The target was a thioredoxin domain-containing protein from Sordariomycetes, or possibly one domain of it: MPRLSTVTHPRSWVVQFADKKVVLVSVPGAFTGTCSEKHLPGYLANLAKFKEKGVDKIVVIAYNDAYVMSAWGKAHGVQGDDILFFTDTNTEFSKRLGWMKGERTARYALVVDHETITYAEKEPAREVTVSSADAVLAAL

The starting design was a 76-residue minibinder: DEPSDDLIRELIALMIIFLIDYSENKGDEEEAEEYADEMLEKIRSKLEEEGISPEEVEKIVREYFEIFMSMFRRSQ

Here is the predicted structure of the unmutated complex.
Amino acid sequence: MPRLSTVTHPRSWVVQFADKKVVLVSVPGAFTGTCSEKHLPGYLANLAKFKEKGVDKIVVIAYNDAYVMSAWGKAHGVQGDDILFFTDTNTEFSKRLGWMKGERTARYALVVDHETITYAEKEPAREVTVSSADAVLAAL
Amino acid sequence: DEPSDDLIRELIALMIIFLIDYSENKGDEEEAEEYADEMLEKIRSKLEEEGISPEEVEKIVREYFEIFMSMFRRSQ
């Protein structure tokens, strides 16, 4: 039986995700205090609630390279693909939003629903408030 | 002339969707370029709908291509 890839499905990868709900969380740095002690753990503790609200994926980004981001997810025991860890290479993604903290990415959260951003909040200070799992869940 | 903040957010949302689709299908680098090409065609269409000049459209399309290929590519 020939092996089929997703690129052989005529419309699956474009149509399939047009109506998805995704939470993107940006933190100033992997393995740092607040990010490791509060921000990421809040999302981990609430995975079931996010699924109940129809969230298909949670993405976490930071300025760190891909090896550091991968190691950070493993260090927190993240398994499966419910939370994905990506690099904001040279902070270019966050620069396009204008949401920087000095030379790093700002702390913020986005919700994408049906290809539209329905929640977009950047922390004004060091605390995890508007970008917390609880704040995002309340907006869903 | 320049994209509005609302348009920028639309482009960002689109890039996130394509990145997730690519990530879930675990494609190789050649497949990543195909996902990027499809994403870029939708970005180009949105920019043209908003009356962005052809020169600026191409500049923005190139920028988003580079971000997509570098930011969400998993390293070995």

The site was largely hydrophobic. The binder's first helix lay across target strand residues V22, L24, V59, F86, V112 and I117, flanked by F17 and F93, with W13, K57 and E115 at the rim. Its second helix reached target W13, and its third met T89, E92 and R96. All structures and outcomes here were computed, with each verdict resting on a predicted interface and none on an experiment.

Each variant was built on the best design so far, the parent. The first carried F18M, replacing a first-helix phenylalanine that rested on target W13 and V14. The substitution was predicted to be harmless but no improvement, so it was not kept. Methionine only grazed target F17, while binder D37 picked up L4. The ring at this position was apparently dispensable.

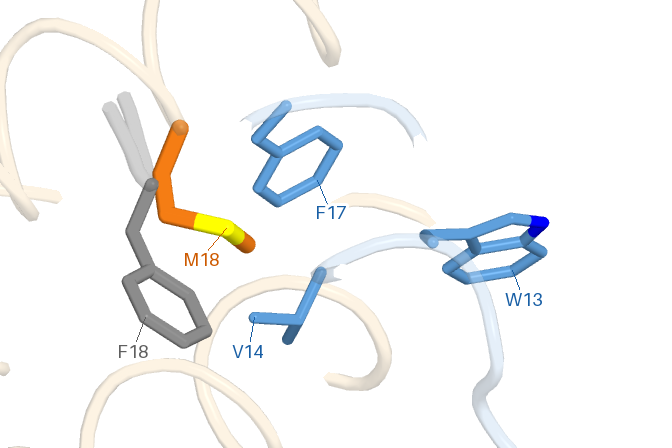
F18M beside target W13, V14 and F17, with the old side chain gray, the new one orange and target residues blue. These views use one predicted model apiece and draw its polar contacts as dashes; the text goes by what most predictions agree on, which may be fewer bonds.

I17L changed the neighboring isoleucine, which sat against target F17, V112 and E115. This variant was predicted to bind more tightly and became the parent. Leucine touched the same residues, so the contacts alone did not explain the gain. It branches farther from the backbone than isoleucine, and may have suited both the helix and the local surface better.

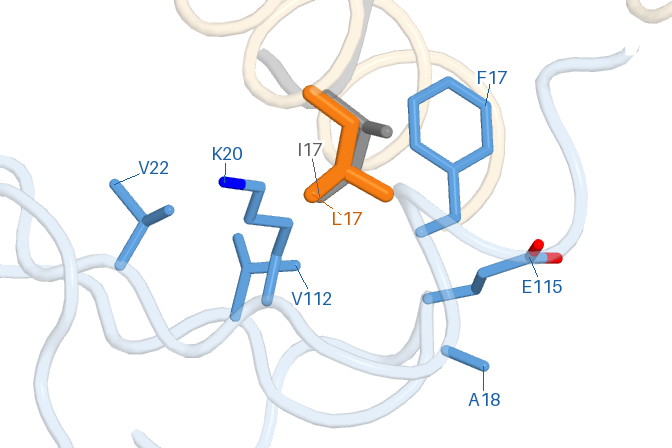
I17L among target F17, K20, V22, V112 and E115.

K42Y altered a second-helix lysine with no steady hold on the target. The calculation disfavored it. Tyrosine reached target W13, but the binder shifted: its L14 gained target E115 and its I16 lost V22. An aromatic contact at the rim may have come at the expense of central packing.

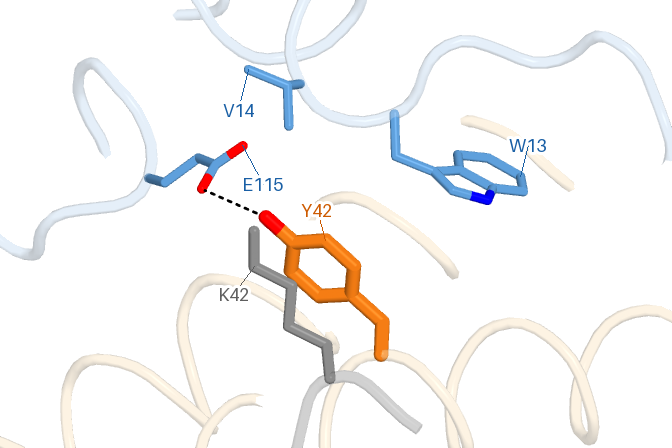
K42Y near target W13, V14 and E115.

A13L and L17Y came together, enlarging the alanine on target V112 and the leucine on F17, V112 and E115. The pair was expected to hurt badly. The model could no longer place the binder with confidence. Crowding between the helix and target V112 was plausible, though either substitution could have caused it.

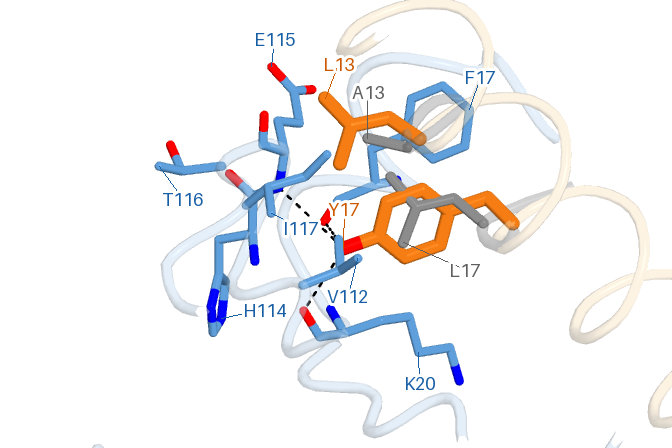
A13L and L17Y with target F17, V112, E115 and I117.

A13R changed that same alanine over target V112, this time alone. It was predicted to be very harmful, and no reliable complex emerged. The helix probably approached the target too closely here to leave room for a long, charged side chain.

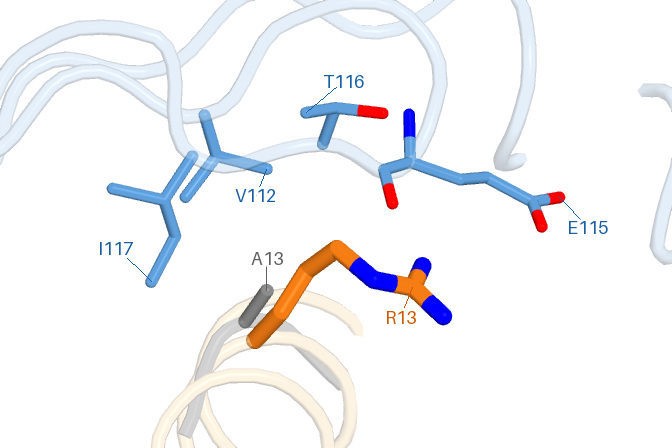
A13R facing target V112, E115, T116 and I117.

The next variant reversed two charges with E10R and E38R. Binder E10 had no stable partner, whereas in the parent E38 lay against target H9 and formed a salt bridge with R11. The combination was favored by the calculation, and both substitutions were carried forward. Binder R10 brushed target E115 and T116, and R38 settled on W13. Binder R9 gained a hydrogen bond to the target's I117 backbone, and A13 added E115 and T116, although the I16 contact with target V22 and the E24 salt bridge to target K20 disappeared. A positive charge near the acidic E115 may have helped seat the helix, but neither arginine was tested alone.

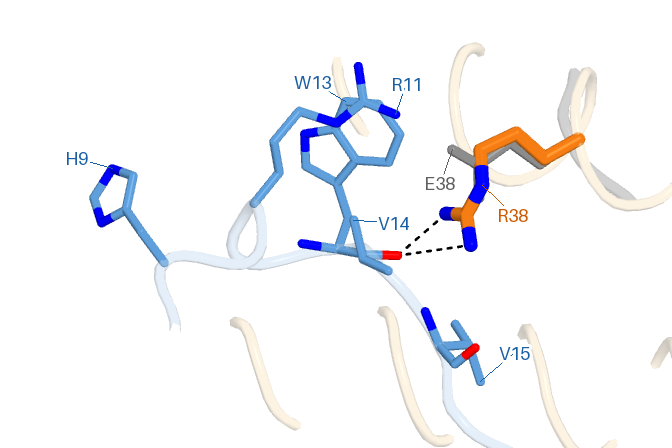
E38R beside target H9, R11, W13 and V14.

I16V shortened an isoleucine nestled among target L24, F93 and V112. The variant was predicted to bind more weakly. Valine no longer reached L24, and the binder also lost the R9 hydrogen bond to target I117 and the A13 contacts with E115 and I117. Removing a single carbon seemed to underfill the hollow and loosen the neighboring turns.

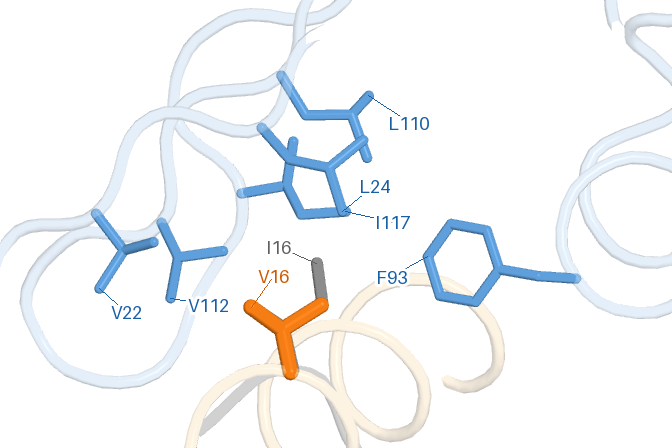
I16V among target V22, L24, F93, V112 and I117.

I20P replaced a first-helix isoleucine lying on target V22, K57, V59 and L84. The calculation strongly disfavored it. Proline missed V59 and the binder moved, its I12 losing target L97 and its A13 losing E115 and I117. Proline cannot donate a backbone hydrogen bond, so it probably distorted the main binding helix.

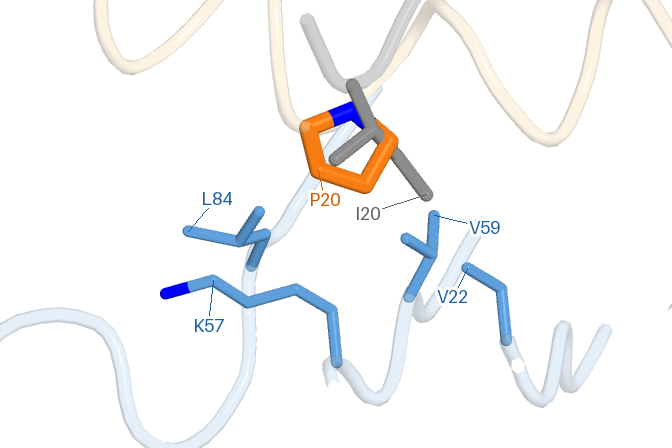
I20P against target V22, K57, V59 and L84.

R10K was paired with I67R. The old arginine skimmed target E115 and T116, and the third-helix isoleucine packed against E92, F93 and R96. By the model, this variant was much less likely to bind. Lysine remained in glancing contact, while R67 gave up the packing and brought its positive charge close to target R96. The binder shifted, its K46 forming a salt bridge with target E115. Repulsion and lost packing at position 67 were the likelier causes, though the lysine could not be cleared.

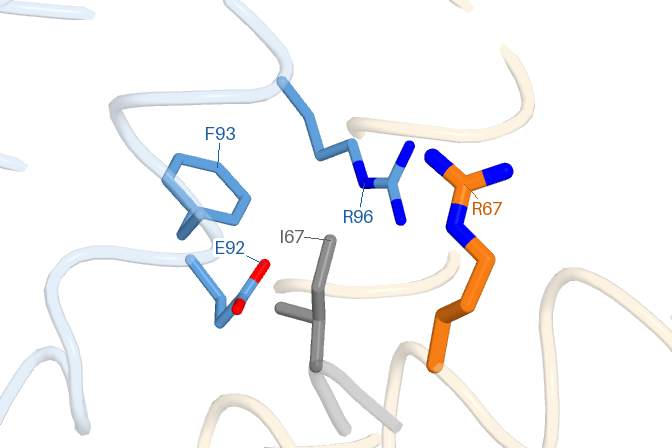
I67R next to target E92, F93 and R96.

R9Q and F18E changed an arginine that lay on target I117 and hydrogen-bonded to its backbone, and a phenylalanine that now touched F17. Together they were predicted to be severely harmful. No trustworthy binding arrangement remained. Losing the arginine's reach could have mattered, as could placing a carboxylate beside an aromatic ring, where the nonpolar methionine had been tolerated.

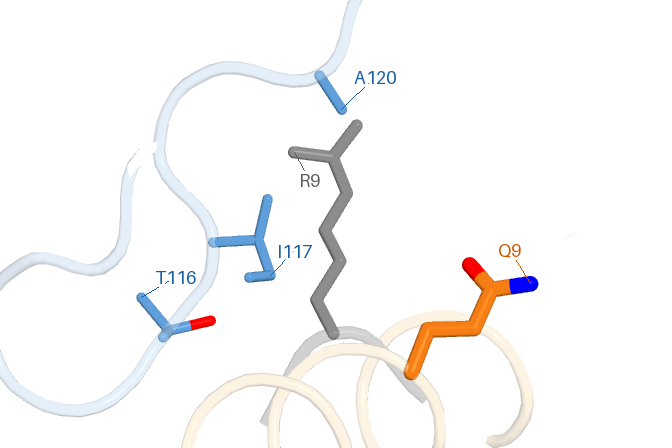
R9Q near target T116, I117 and A120, with the variant laid onto the earlier design's pose.

M15Y substituted a first-helix methionine resting on target F93. The predicted binding was far weaker. Tyrosine still met F93, but the binder moved and its I67 lost both that residue and E92. The stiffer, bulkier ring may have displaced the third helix from the patch they shared.

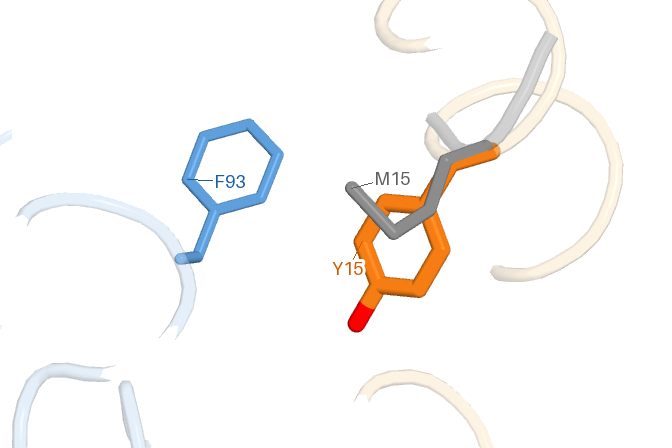
M15Y beside target F93.

A13H came with E34I. The alanine was by now surrounded by target V112, E115, T116 and I117, while binder E34 had no consistent contact. This pair was heavily disfavored, and the model found no convincing placement. Histidine was the natural suspect, since every enlargement of A13 had ended this way, but the contribution of E34I was unknown.

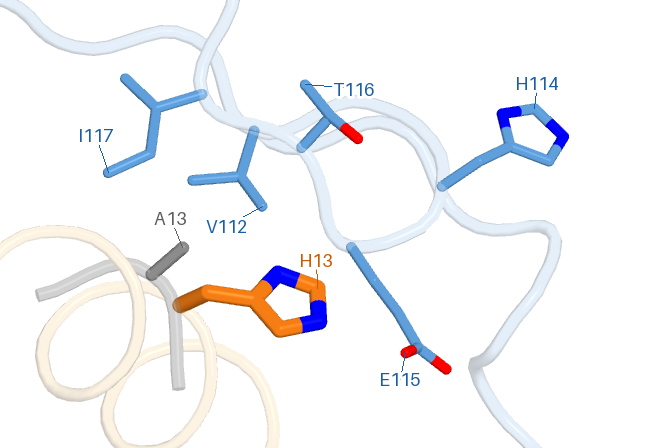
A13H among target V112, H114, E115, T116 and I117.

S70G and R74S altered the binder's C-terminal region. Its S70 hydrogen-bonded through the backbone to target T89, and its R74 only grazed A66. The variant was predicted to bind more tightly, and it became the parent. Glycine kept the bond to T89. Binder S74 tucked against target A66, M69, S70 and F85, hydrogen-bonding to the F85 backbone through both its own backbone and its side chain. As the binder repositioned, its L7 and R10 gained target W13 and R10 formed a salt bridge with E115, while M15 left F93. A small serine, perhaps aided by glycine's flexibility, seemed to let the tail pair with the target strand, although the credit could not be divided.

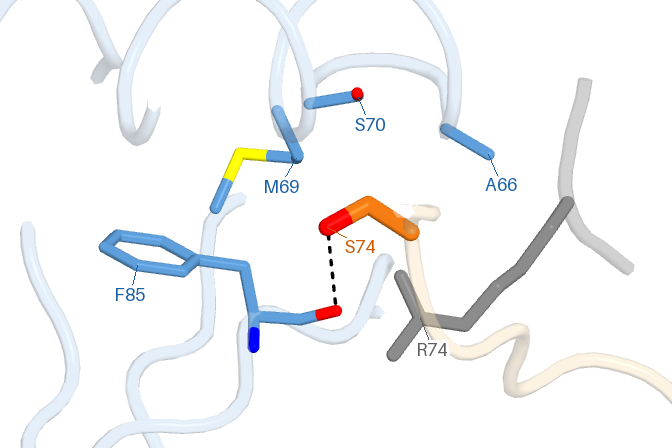
R74S with target A66, M69, S70 and F85, the old binder laid onto the new pose.

I20P was tried again on this parent, where the isoleucine still covered target V22, K57, V59 and L84. Once more it was expected to hurt greatly. This time proline retained all those partners, yet the binder shifted, and its L7 and R10 lost target W13 along with the R10 salt bridge to E115. That pointed to helix distortion more than to missing local contacts.

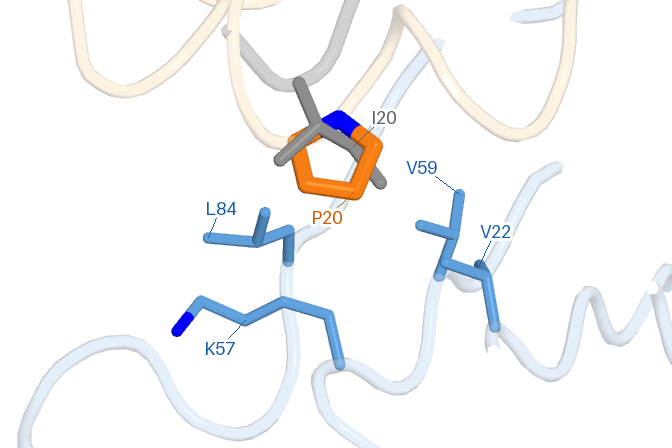
I20P with target V22, K57, V59 and L84.

The following variant combined R9H and L14F. Binder R9 now spanned target P2, L4 and I117 and hydrogen-bonded to the backbones of R3 and I117, while L14 lay on W13 and E115. The calculation went strongly against the pair. Histidine kept only the packing on I117, and phenylalanine turned to target V14 and F17. Binder F72 also lost its backbone pairing with target T87. Histidine was probably too short to replace arginine's bonds, but the new phenylalanine may have contributed too.

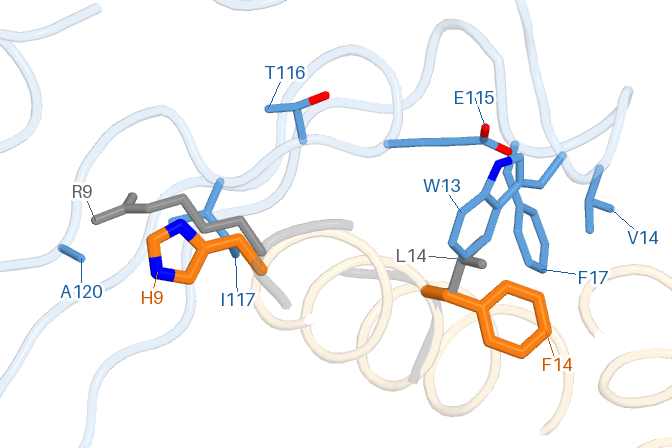
R9H and L14F near target W13, V14, F17, E115 and I117.

L17I restored the original residue where leucine touched target F17, K20, V112 and E115. The reversal was predicted to be very harmful. Isoleucine had the same neighbors, but the binder moved, losing the L7 and R10 contacts with target W13 and the R10 salt bridge to E115. Leucine had now been preferred in both directions, suggesting that the position of the branch affected how the whole helix sat.

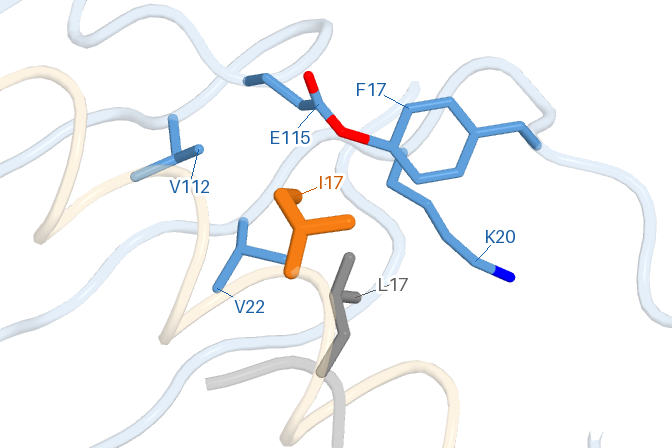
L17I among target F17, K20, V22, V112 and E115.

D5E and L19Y replaced an aspartate against target P2 and a leucine against F86. The model made this variant far less likely to bind and could not dock it reliably. Tyrosine may have been too bulky beside F86, although the milder-looking D5E was never tested separately.

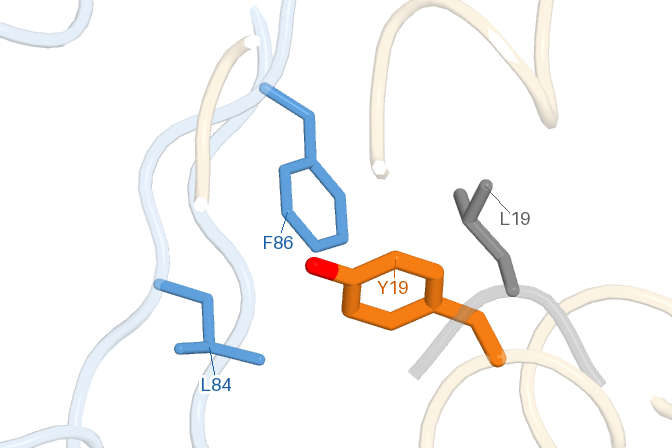
L19Y beside target L84 and F86.

E31L and S75P changed two loop residues. Binder E31 had no lasting target contact, and S75 made a backbone hydrogen bond to the target's S70. The pair was expected to hurt. Neither new residue held the target steadily, and binder L7 and R10 again lost W13, with R10 also losing its salt bridge to E115. Proline may have constrained the tail or removed a needed backbone donor, though E31L could have shared the blame.

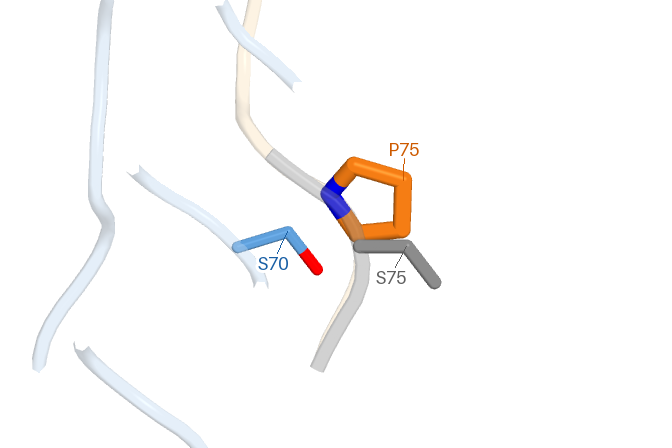
S75P near target S70.

Y64N and I67S made the third helix more polar. Its tyrosine lightly touched target R96, and its isoleucine covered E92, F93 and R96. Much weaker binding was predicted. Neither replacement kept a stable contact, the binder shifted, and the same L7 and R10 interactions vanished. Both variants that removed I67 had fared badly, consistent with a need for nonpolar packing there, although each carried a second substitution.

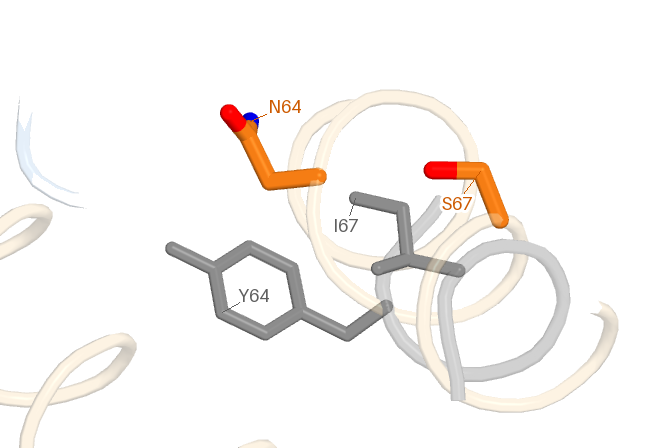
Y64N and I67S, with the old binder laid onto the new pose and no target residue close enough to be drawn.

The best design overall carried E10R, I17L, E38R, S70G and R74S. It was predicted to bind far more tightly than the starting design, with a confidently modelled interface: DEPSDDLIRRLIALMILFLIDYSENKGDEEEAEEYADRMLEKIRSKLEEEGISPEEVEKIVREYFEIFMGMFRSSQ

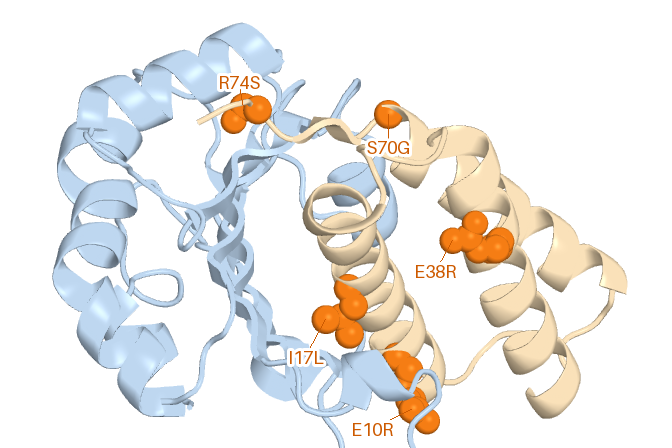
The final complex, with the target pale blue, the binder pale orange and side chains that differ from the start as orange spheres.

The predictions favored an unbroken first helix with closely fitted side chains: a small alanine at binder position 13 against target V112, isoleucine at 16 reaching L24, leucine at 17 beside F17, and isoleucine at 20 over V22 and V59. Methionine was preferred to tyrosine at 15, while 18 accepted either phenylalanine or methionine. On evidence from paired substitutions, the model also favored arginine at binder 9 for the target backbone, arginine at 10 near target E115 and W13, leucine at 19 on F86, and isoleucine at 67 on F93. Glycine at 70 and serine at 74 accompanied a tail that paired with target F85 and T87. What the calculations disfavored was proline in the main helix, bulk at 13, a shortened side chain at 16 and, less certainly, positive charge facing target R96. New rim contacts did not compensate when the first helix lost its seating.